# Minibinder changes against a putative PIN-family toxin

The target was a putative toxin-antitoxin system toxin component of the PIN family from Armatimonadota, possibly a single domain of it.

Target sequence: MRTVVDTNVWVSAALNPDGYPARLLEAFRQRRFLTVVSRPLMDELITVLQRPRLAQRFRIPPSAVLELAELVSERSLWVEITGDLRLCRDARDDMVLETALKGQAQYLVSRDDDLKRDIELIEHLQSRGVQIVSVQQFLNLLEDRI

Starting minibinder: HLPRPTRIIIFLEILVKFLTRRIGKLIEELEEAENDDDGDEEEIEELKEAIEEYTELFIYYTRRYLRQLAAEQ

Predicted complex (target, then binder):
């Protein structure tokens, strides 16, 4: 079950141990699903997790953030992307799209608020048979597939 | 899909570059805090501790990166 997890989901998992993103991270640690990454997506994850305002506000030790990034790197399927796609207004969305397509992802997991913002990305993914789900929806899918 | 040695080198490169930028930004913040007449001594100490912690991580991951590059020769 190959999945692209939006970077903000990983960030939410790191910030809140009691939320749905933290439960998704636990399912990932248990190898209940496979993630797909690319170099630009990993660069984004490391950059966002280490924003000084987040680190100071939530008192997250730098080592904990780097351990999460390392886990994602070690456990994910890595695909090469060219960065040449130009289908969305936002270049970041084109990068996510290319990663999902080249990785043959079945799912994109995103937060509910982000789903309303990324209409072009969602439409392109849906036209290619990728299912876009919230974190809670994806956790329910994992439970049903036991 | 990328082979494991290539993935490891890419990840370590990303991480070492990130740590370089983060330490540089913390040093700039420390200089600003030390030069502020109303400087918060607690903030200055927290910045120094953060710089020290990130520097230890930088050394650790740079050694891993260099070892990985040497092993791939």
């Amino acid at each position: 079950m190959r999945t692209v997890v939006d970077t903000n989901v990983w960030v939410s998992a790191a910030l809140n141990p009691d939320g749905y993103p933290a439960r998704l991270l636990e399912a990932f640690r248990q190898r209940r699903f496979l993630t797909v990454v690319s170099r630009p997506l990993m660069d984004e994850l490391i950059t966002v997790l280490q924003r000084p305002r987040l680190a100071q506000r939530f008192r997250i030790p730098p080592s904990a953030v780097l351990e999460l990034a390392e886990l994602v790197s070690e456990r994910s399927l890595w695909v090469e992307i060219t960065g040449d796609l130009r289908l969305c207004r936002d270049a970041r969305d084109d990068m996510v799209l290319e990663t999902a397509l080249k990785g043959q992802a079945q799912y994109l997991v995103s937060r509910d608020d982000d789903l309303k913002r990324d209409i072009e990305l969602i439409e392109h993914l849906q036209s290619r048979g990728v299912q876009i789900v919230s974190v809670q929806q994806f956790l329910n899918l994992l439970e049903d597939r036991i | 899909h990328l082979p494991r040695p290539t993935r490891i080198i890419i990840f370590l490169e990303i991480l070492v570059k990130f740590l370089t930028r983060r330490i540089g930004k913390l040093i700039e913040e420390l200089e600003e805090a030390e030069n502020d007449d109303d400087g918060d001594e607690e903030e200055i100490e927290e910045l120094k501790e953060a710089i020290e912690e990130y520097t230890e991580l930088f050394i650790y991951y740079t050694r891993r990166y260099l070892r990985q590059l040497a092993a791939e020769q």

Structures and binding effects alike came from a prediction model, so they are presumably sensible estimates, not measurements.

## L2I + I14A

With L2I + I14A, predicted binding was weaker than for the starting design. Binder Leu2, in the opening loop, had shared a backbone hydrogen bond with target Trp78, while Ile14 on the first helix lay against target Arg39, Asp43 and Ile46. The candidate could not be placed reliably, but alanine probably left a gap.

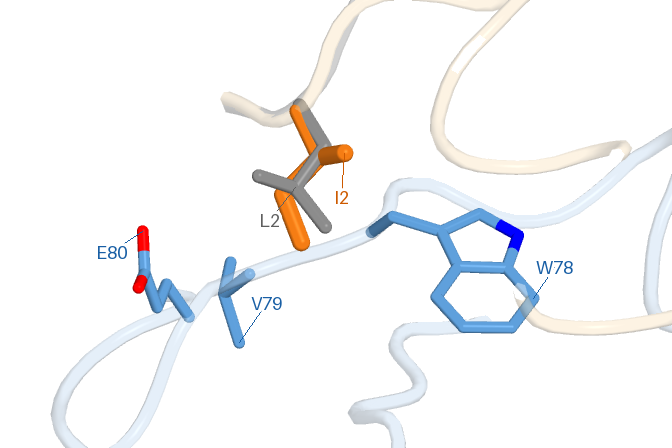
L2I beside target Trp78, Val79 and Glu80, with the old side chain gray, the new one orange and target residues blue. Throughout, dashed lines are the polar contacts of just the one model drawn; the text goes by what most predictions agree on, which may be fewer bonds.

## F11Y + Y54T

F11Y + Y54T weakened predicted binding and left the docking uncertain. Binder Phe11 had nestled among target Met42, Ile46, Ala69, Glu70 and Ser73, where an added hydroxyl might fit poorly. On the second helix, threonine was probably too short to keep Tyr54's hydrogen bond to target Gln50.

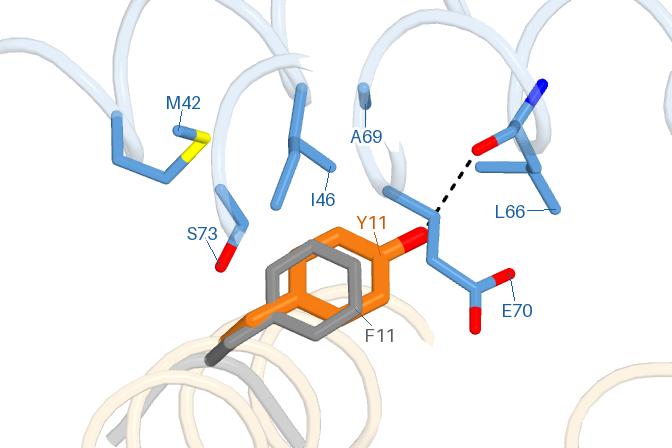
F11Y among target Met42, Ile46, Ala69 and Ser73.

## F11Y + L19W + R64E

F11Y + L19W + R64E also gave weaker predicted binding, without a dependable pose. Besides altering the binder's Phe11 ring, it put a bulky group at Leu19, which had only grazed target Leu66. It also turned binder Arg64, a salt-bridge partner of target Glu70, into a potentially repelling acid.

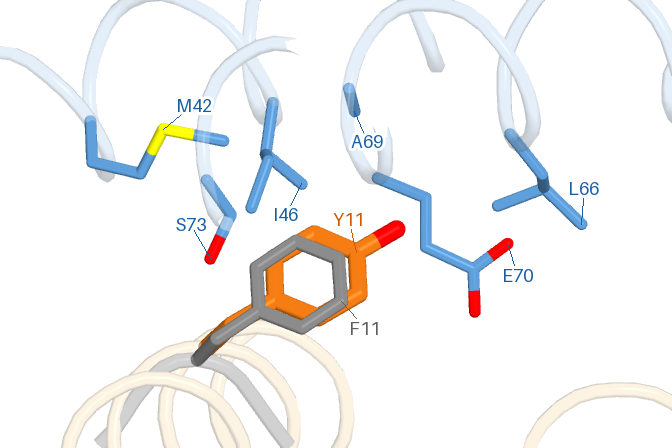
F11Y near target Ile46, Leu66 and Glu70.

## F11H + L19E + R22H

Predicted binding fell with F11H + L19E + R22H. No trustworthy arrangement emerged, but histidine may have been too polar for binder Phe11's site. The other changes placed a charge near target Leu66 and replaced the arginine resting on target Pro52.

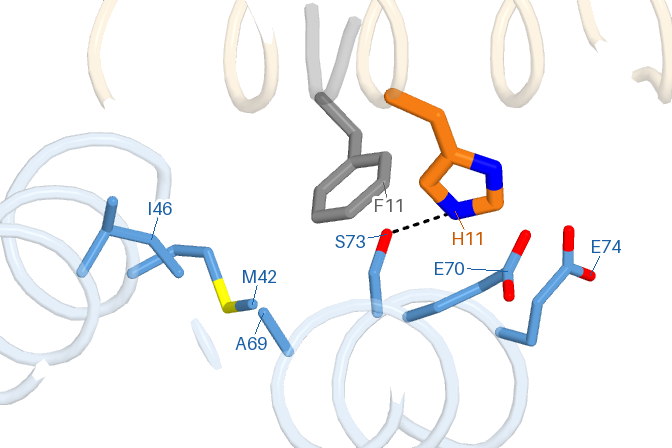
F11H surrounded by target Met42, Ile46, Ala69 and Ser73.

## L15Y + F18T + E29Y

L15Y + F18T + E29Y was predicted to bind more weakly, and its position was unresolved. Tyrosine may have crowded the space where binder Leu15 met target Ile46 and Leu66. Threonine likely lacked Phe18's reach toward target Ile46 and Gln50. Binder Glu29 had made no lasting contact.

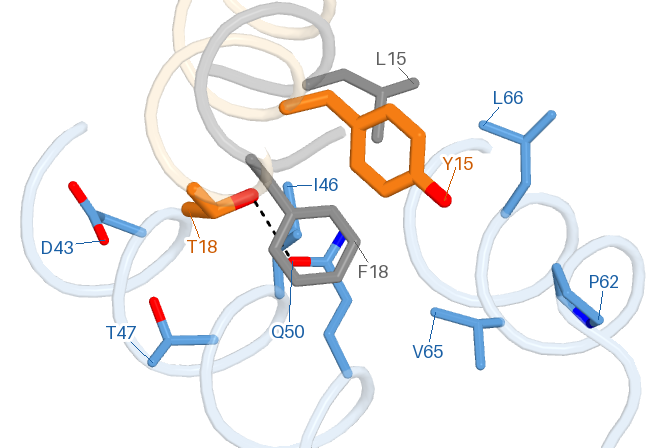
L15Y and F18T facing target Ile46, Gln50 and Leu66.

## I14L + F18Q

I14L + F18Q strengthened predicted binding and became the current lead. Binder Leu14 stayed against target Arg39 and Asp43 but traded Ile46 for Met42. Binder Gln18 still touched target Ile46, and its amide hydrogen-bonded to Asp43 and Thr47. Together these apparently outweighed the loss of binder Tyr54's hydrogen bond to target Gln50.

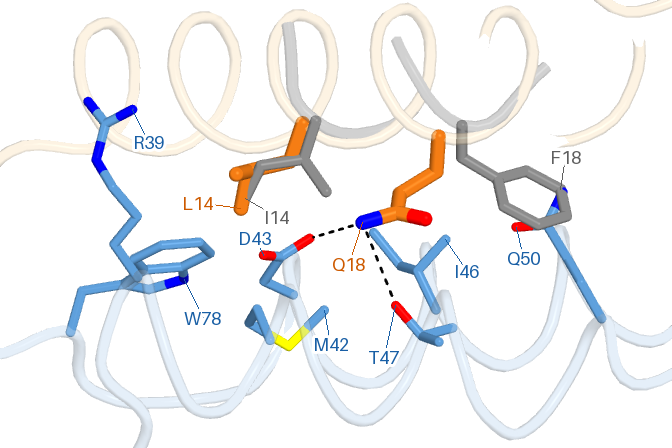
I14L and F18Q beside target Met42, Asp43, Ile46 and Thr47.

## F11S + L14M

Against the new lead, F11S + L14M had weaker predicted binding and no convincing pose. Serine would leave much of binder Phe11's largely nonpolar site empty, and flexible methionine might not reproduce Leu14's fit against target Met42.

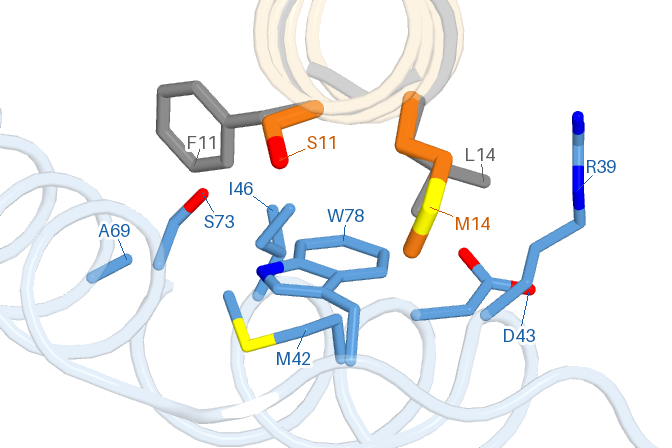
F11S and L14M, laid onto the earlier design's pose, near target Arg39, Met42 and Ile46.

## H1Y + I10R + L19N

H1Y + I10R + L19N made predicted binding much weaker. Binder His1 had touched target Leu77, Ile10 had rested on target Arg39 and Trp78, and Leu19 had been peripheral. Repulsion between the new arginine and target Arg39 was plausible, though the placement was too uncertain to tell.

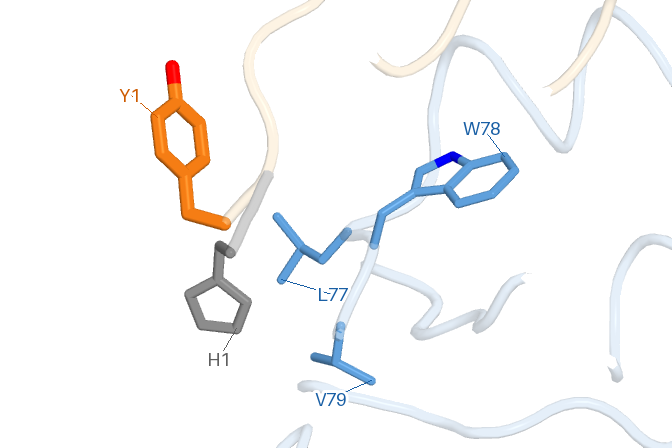
H1Y next to target Leu77, Trp78 and Val79.

## I10V + L14T

A large drop in predicted binding followed I10V + L14T, with no reliable docking. Both changes shortened first-helix side chains that had leaned on target Arg39, probably loosening the packing toward target Trp78 and Met42 as well.

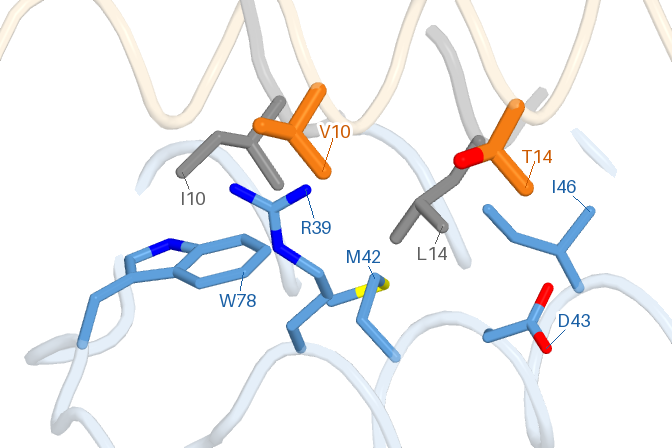
I10V and L14T opposite target Arg39, Met42 and Trp78.

## R7M + Y54A

For R7M + Y54A, predicted binding was far weaker and the pose doubtful. Binder Arg7, on the first helix, had lain against target Trp78, and methionine lacked its charged, hydrogen-bonding tip. Alanine removed the binder ring covering target Pro62. Either loss could have mattered.

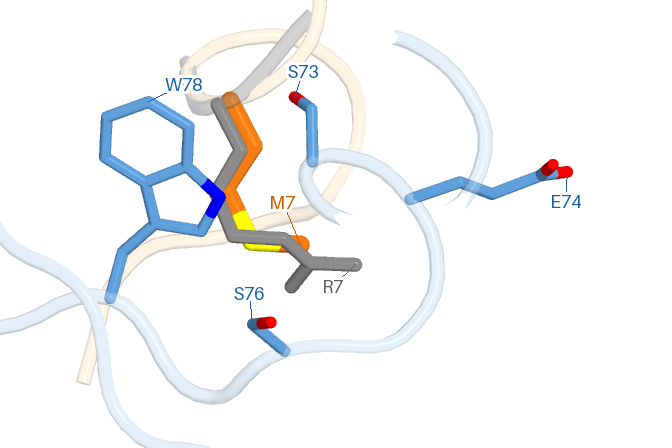
R7M near target Glu74, Ser76 and Trp78.

## Q18K + Y54M

Q18K + Y54M sharply weakened predicted binding, leaving no credible complex. Although target Asp43 was nearby, lysine may have been unable to mimic binder Gln18's hydrogen bonds to Asp43 and Thr47. Methionine also offered target Pro62 no flat ring.

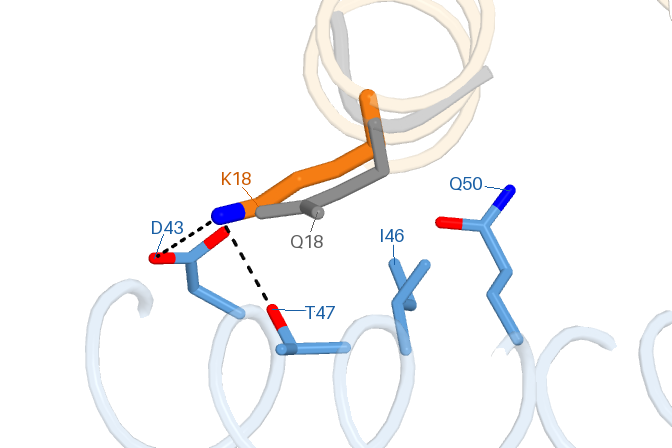
Q18K facing target Asp43, Ile46, Thr47 and Gln50.

## R7F + L14Q

R7F + L14Q came out much weaker in predicted binding and could not be positioned with confidence. The binder lost its positive charge beside target Trp78, and a polar amide replaced the leucine against target Met42, possibly spoiling a hydrophobic contact.

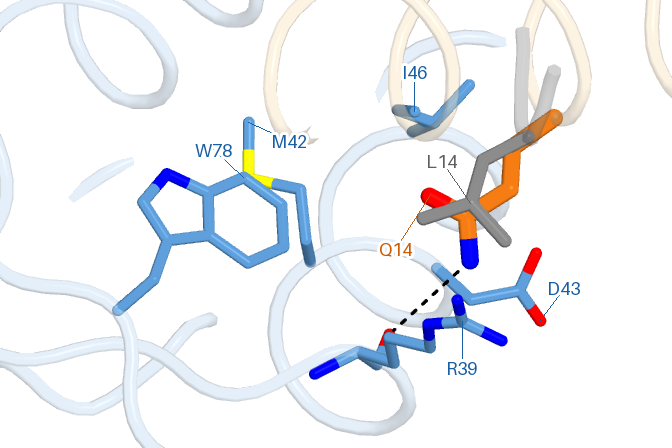
L14Q beside target Arg39, Met42, Asp43 and Ile46.

## H1F + R7K

Predicted binding grew stronger with H1F + R7K, which became the current lead. Where binder His1 had met only target Leu77, the more hydrophobic Phe1 also reached Trp78, Val79 and Gly103. Binder Lys7 kept the contact with target Trp78 and added hydrogen bonds to the backbone of Glu74 and Ser76. Both plausibly helped secure this end of the binder.

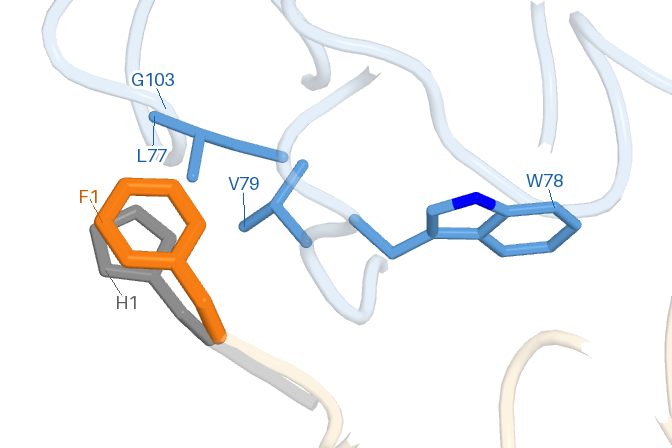
H1F alongside target Leu77, Trp78, Val79 and Gly103.

## L66E + R67A

L66E + R67A left predicted binding about the same, and the current lead stayed. These positions, late in the binder's second helix, made no sustained target contact before or after.

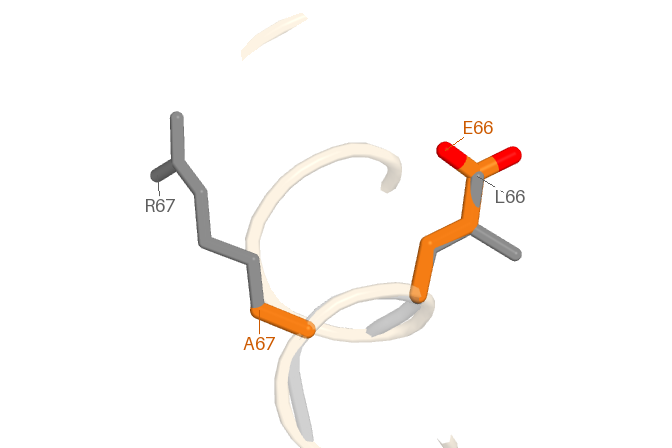
L66E and R67A, with no target residue close enough to draw.

## L15V + Q18F + E43R

L15V + Q18F + E43R produced stronger predicted binding and took over as the current lead. Binder Val15 kept the contact with target Leu66. The restored Phe18 gave up glutamine's hydrogen bonds but spread over target Ile46, Thr47 and Gln50. Meanwhile, binder Leu14 reached target Ile46, and binder Tyr54 regained its hydrogen bond to target Gln50.

Position 43 of the binder stayed clear of the target. Phenylalanine's return suggested that the best residue at 18 depended on its neighbours, though no change was tested alone.

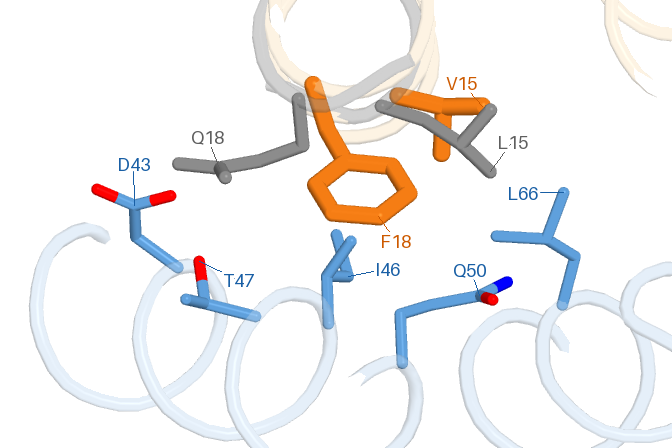
L15V and Q18F against target Ile46, Thr47, Gln50 and Leu66.

## F11L + E13V

With F11L + E13V, predicted binding became far weaker. Binder Leu11 still touched target Ala69, Glu70 and Ser73 but missed Met42 and Ile46, which the ring had reached. Binder Val13 merely brushed target Arg39, losing glutamate's salt bridge, and binder Phe1 slipped off target Gly103. Binder Lys17 no longer sat near the like-charged target Arg39, but that relief apparently could not compensate.

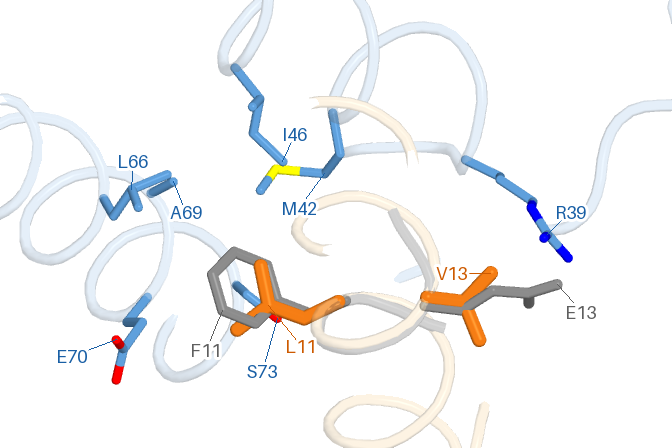
F11L and E13V near target Arg39, Met42, Ile46 and Ala69.

## F58H + L66E

Predicted binding was essentially unchanged by F58H + L66E, so neither was kept. Both changes made the binder's second helix more polar at sites that did not consistently touch the target.

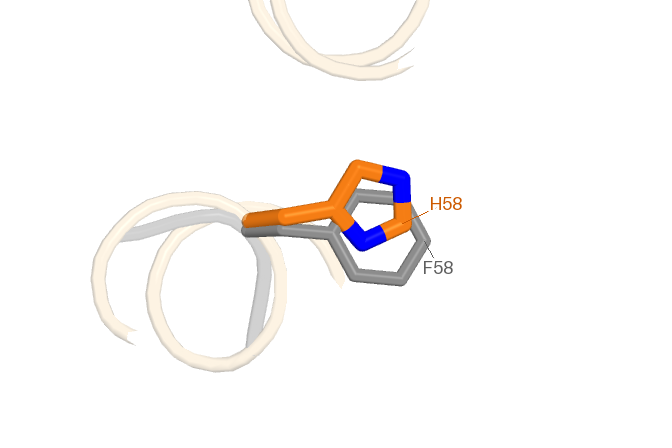
F58H, with no target residue near enough to show.

## G24A + Y60R

G24A + Y60R made no appreciable difference to predicted binding and was not carried forward. The two sites, one on each binder helix, stayed out of the interface with old and new residues alike.

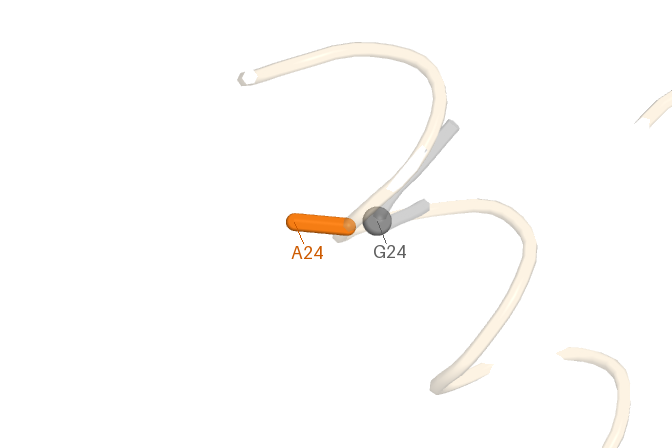
G24A, with no target residue within drawing distance.

## The final design

The best design came from L15V + Q18F + E43R and differed from the start by H1F + R7K + I14L + L15V + E43R. Its predicted binding was far stronger than the starting design's, and its interface was modelled with confidence.

Final sequence: FLPRPTKIIIFLELVVKFLTRRIGKLIEELEEAENDDDGDEERIEELKEAIEEYTELFIYYTRRYLRQLAAEQ

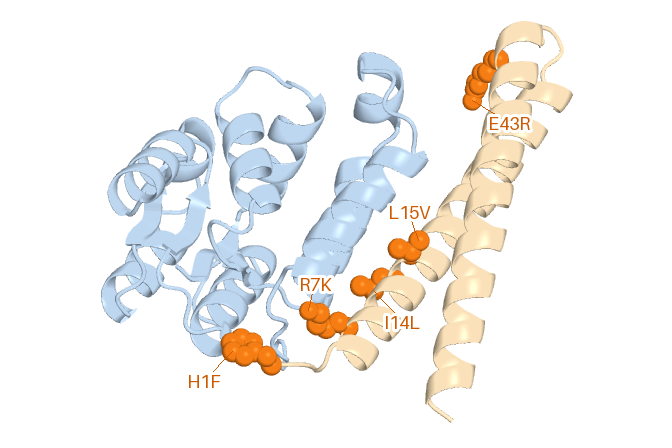
The whole final complex, with the target pale blue, the binder pale orange and side chains differing from the start as orange spheres.

## What this target wants from a binder

The predictions favored a hydrophobic first-helix face over target Met42, Ile46 and Leu66, with binder Phe11 at its centre. Around it they favored binder Ile10, Leu14, a compact aliphatic residue at 15 and, in that setting, Phe18. Near target Trp78, they favored binder Phe1 for packing, Leu2 with its backbone hydrogen bond, and Lys7 for bonding to the target's backbone.

The preferred models also kept salt bridges from binder Glu13 to target Arg39 and from binder Arg64 to target Glu70. Binder Tyr54 linked target Gln50 and Pro62, while binder Leu57 and Tyr61 rested on target Pro62 and Leu66, respectively.

The predictions argued against replacing binder Phe11 or Tyr54, using small or polar residues at 10 and 14, and removing the charge at 7. Because changes always came in groups, each individual preference remained an inference. Candidates altered only away from the interface offered no predicted gain.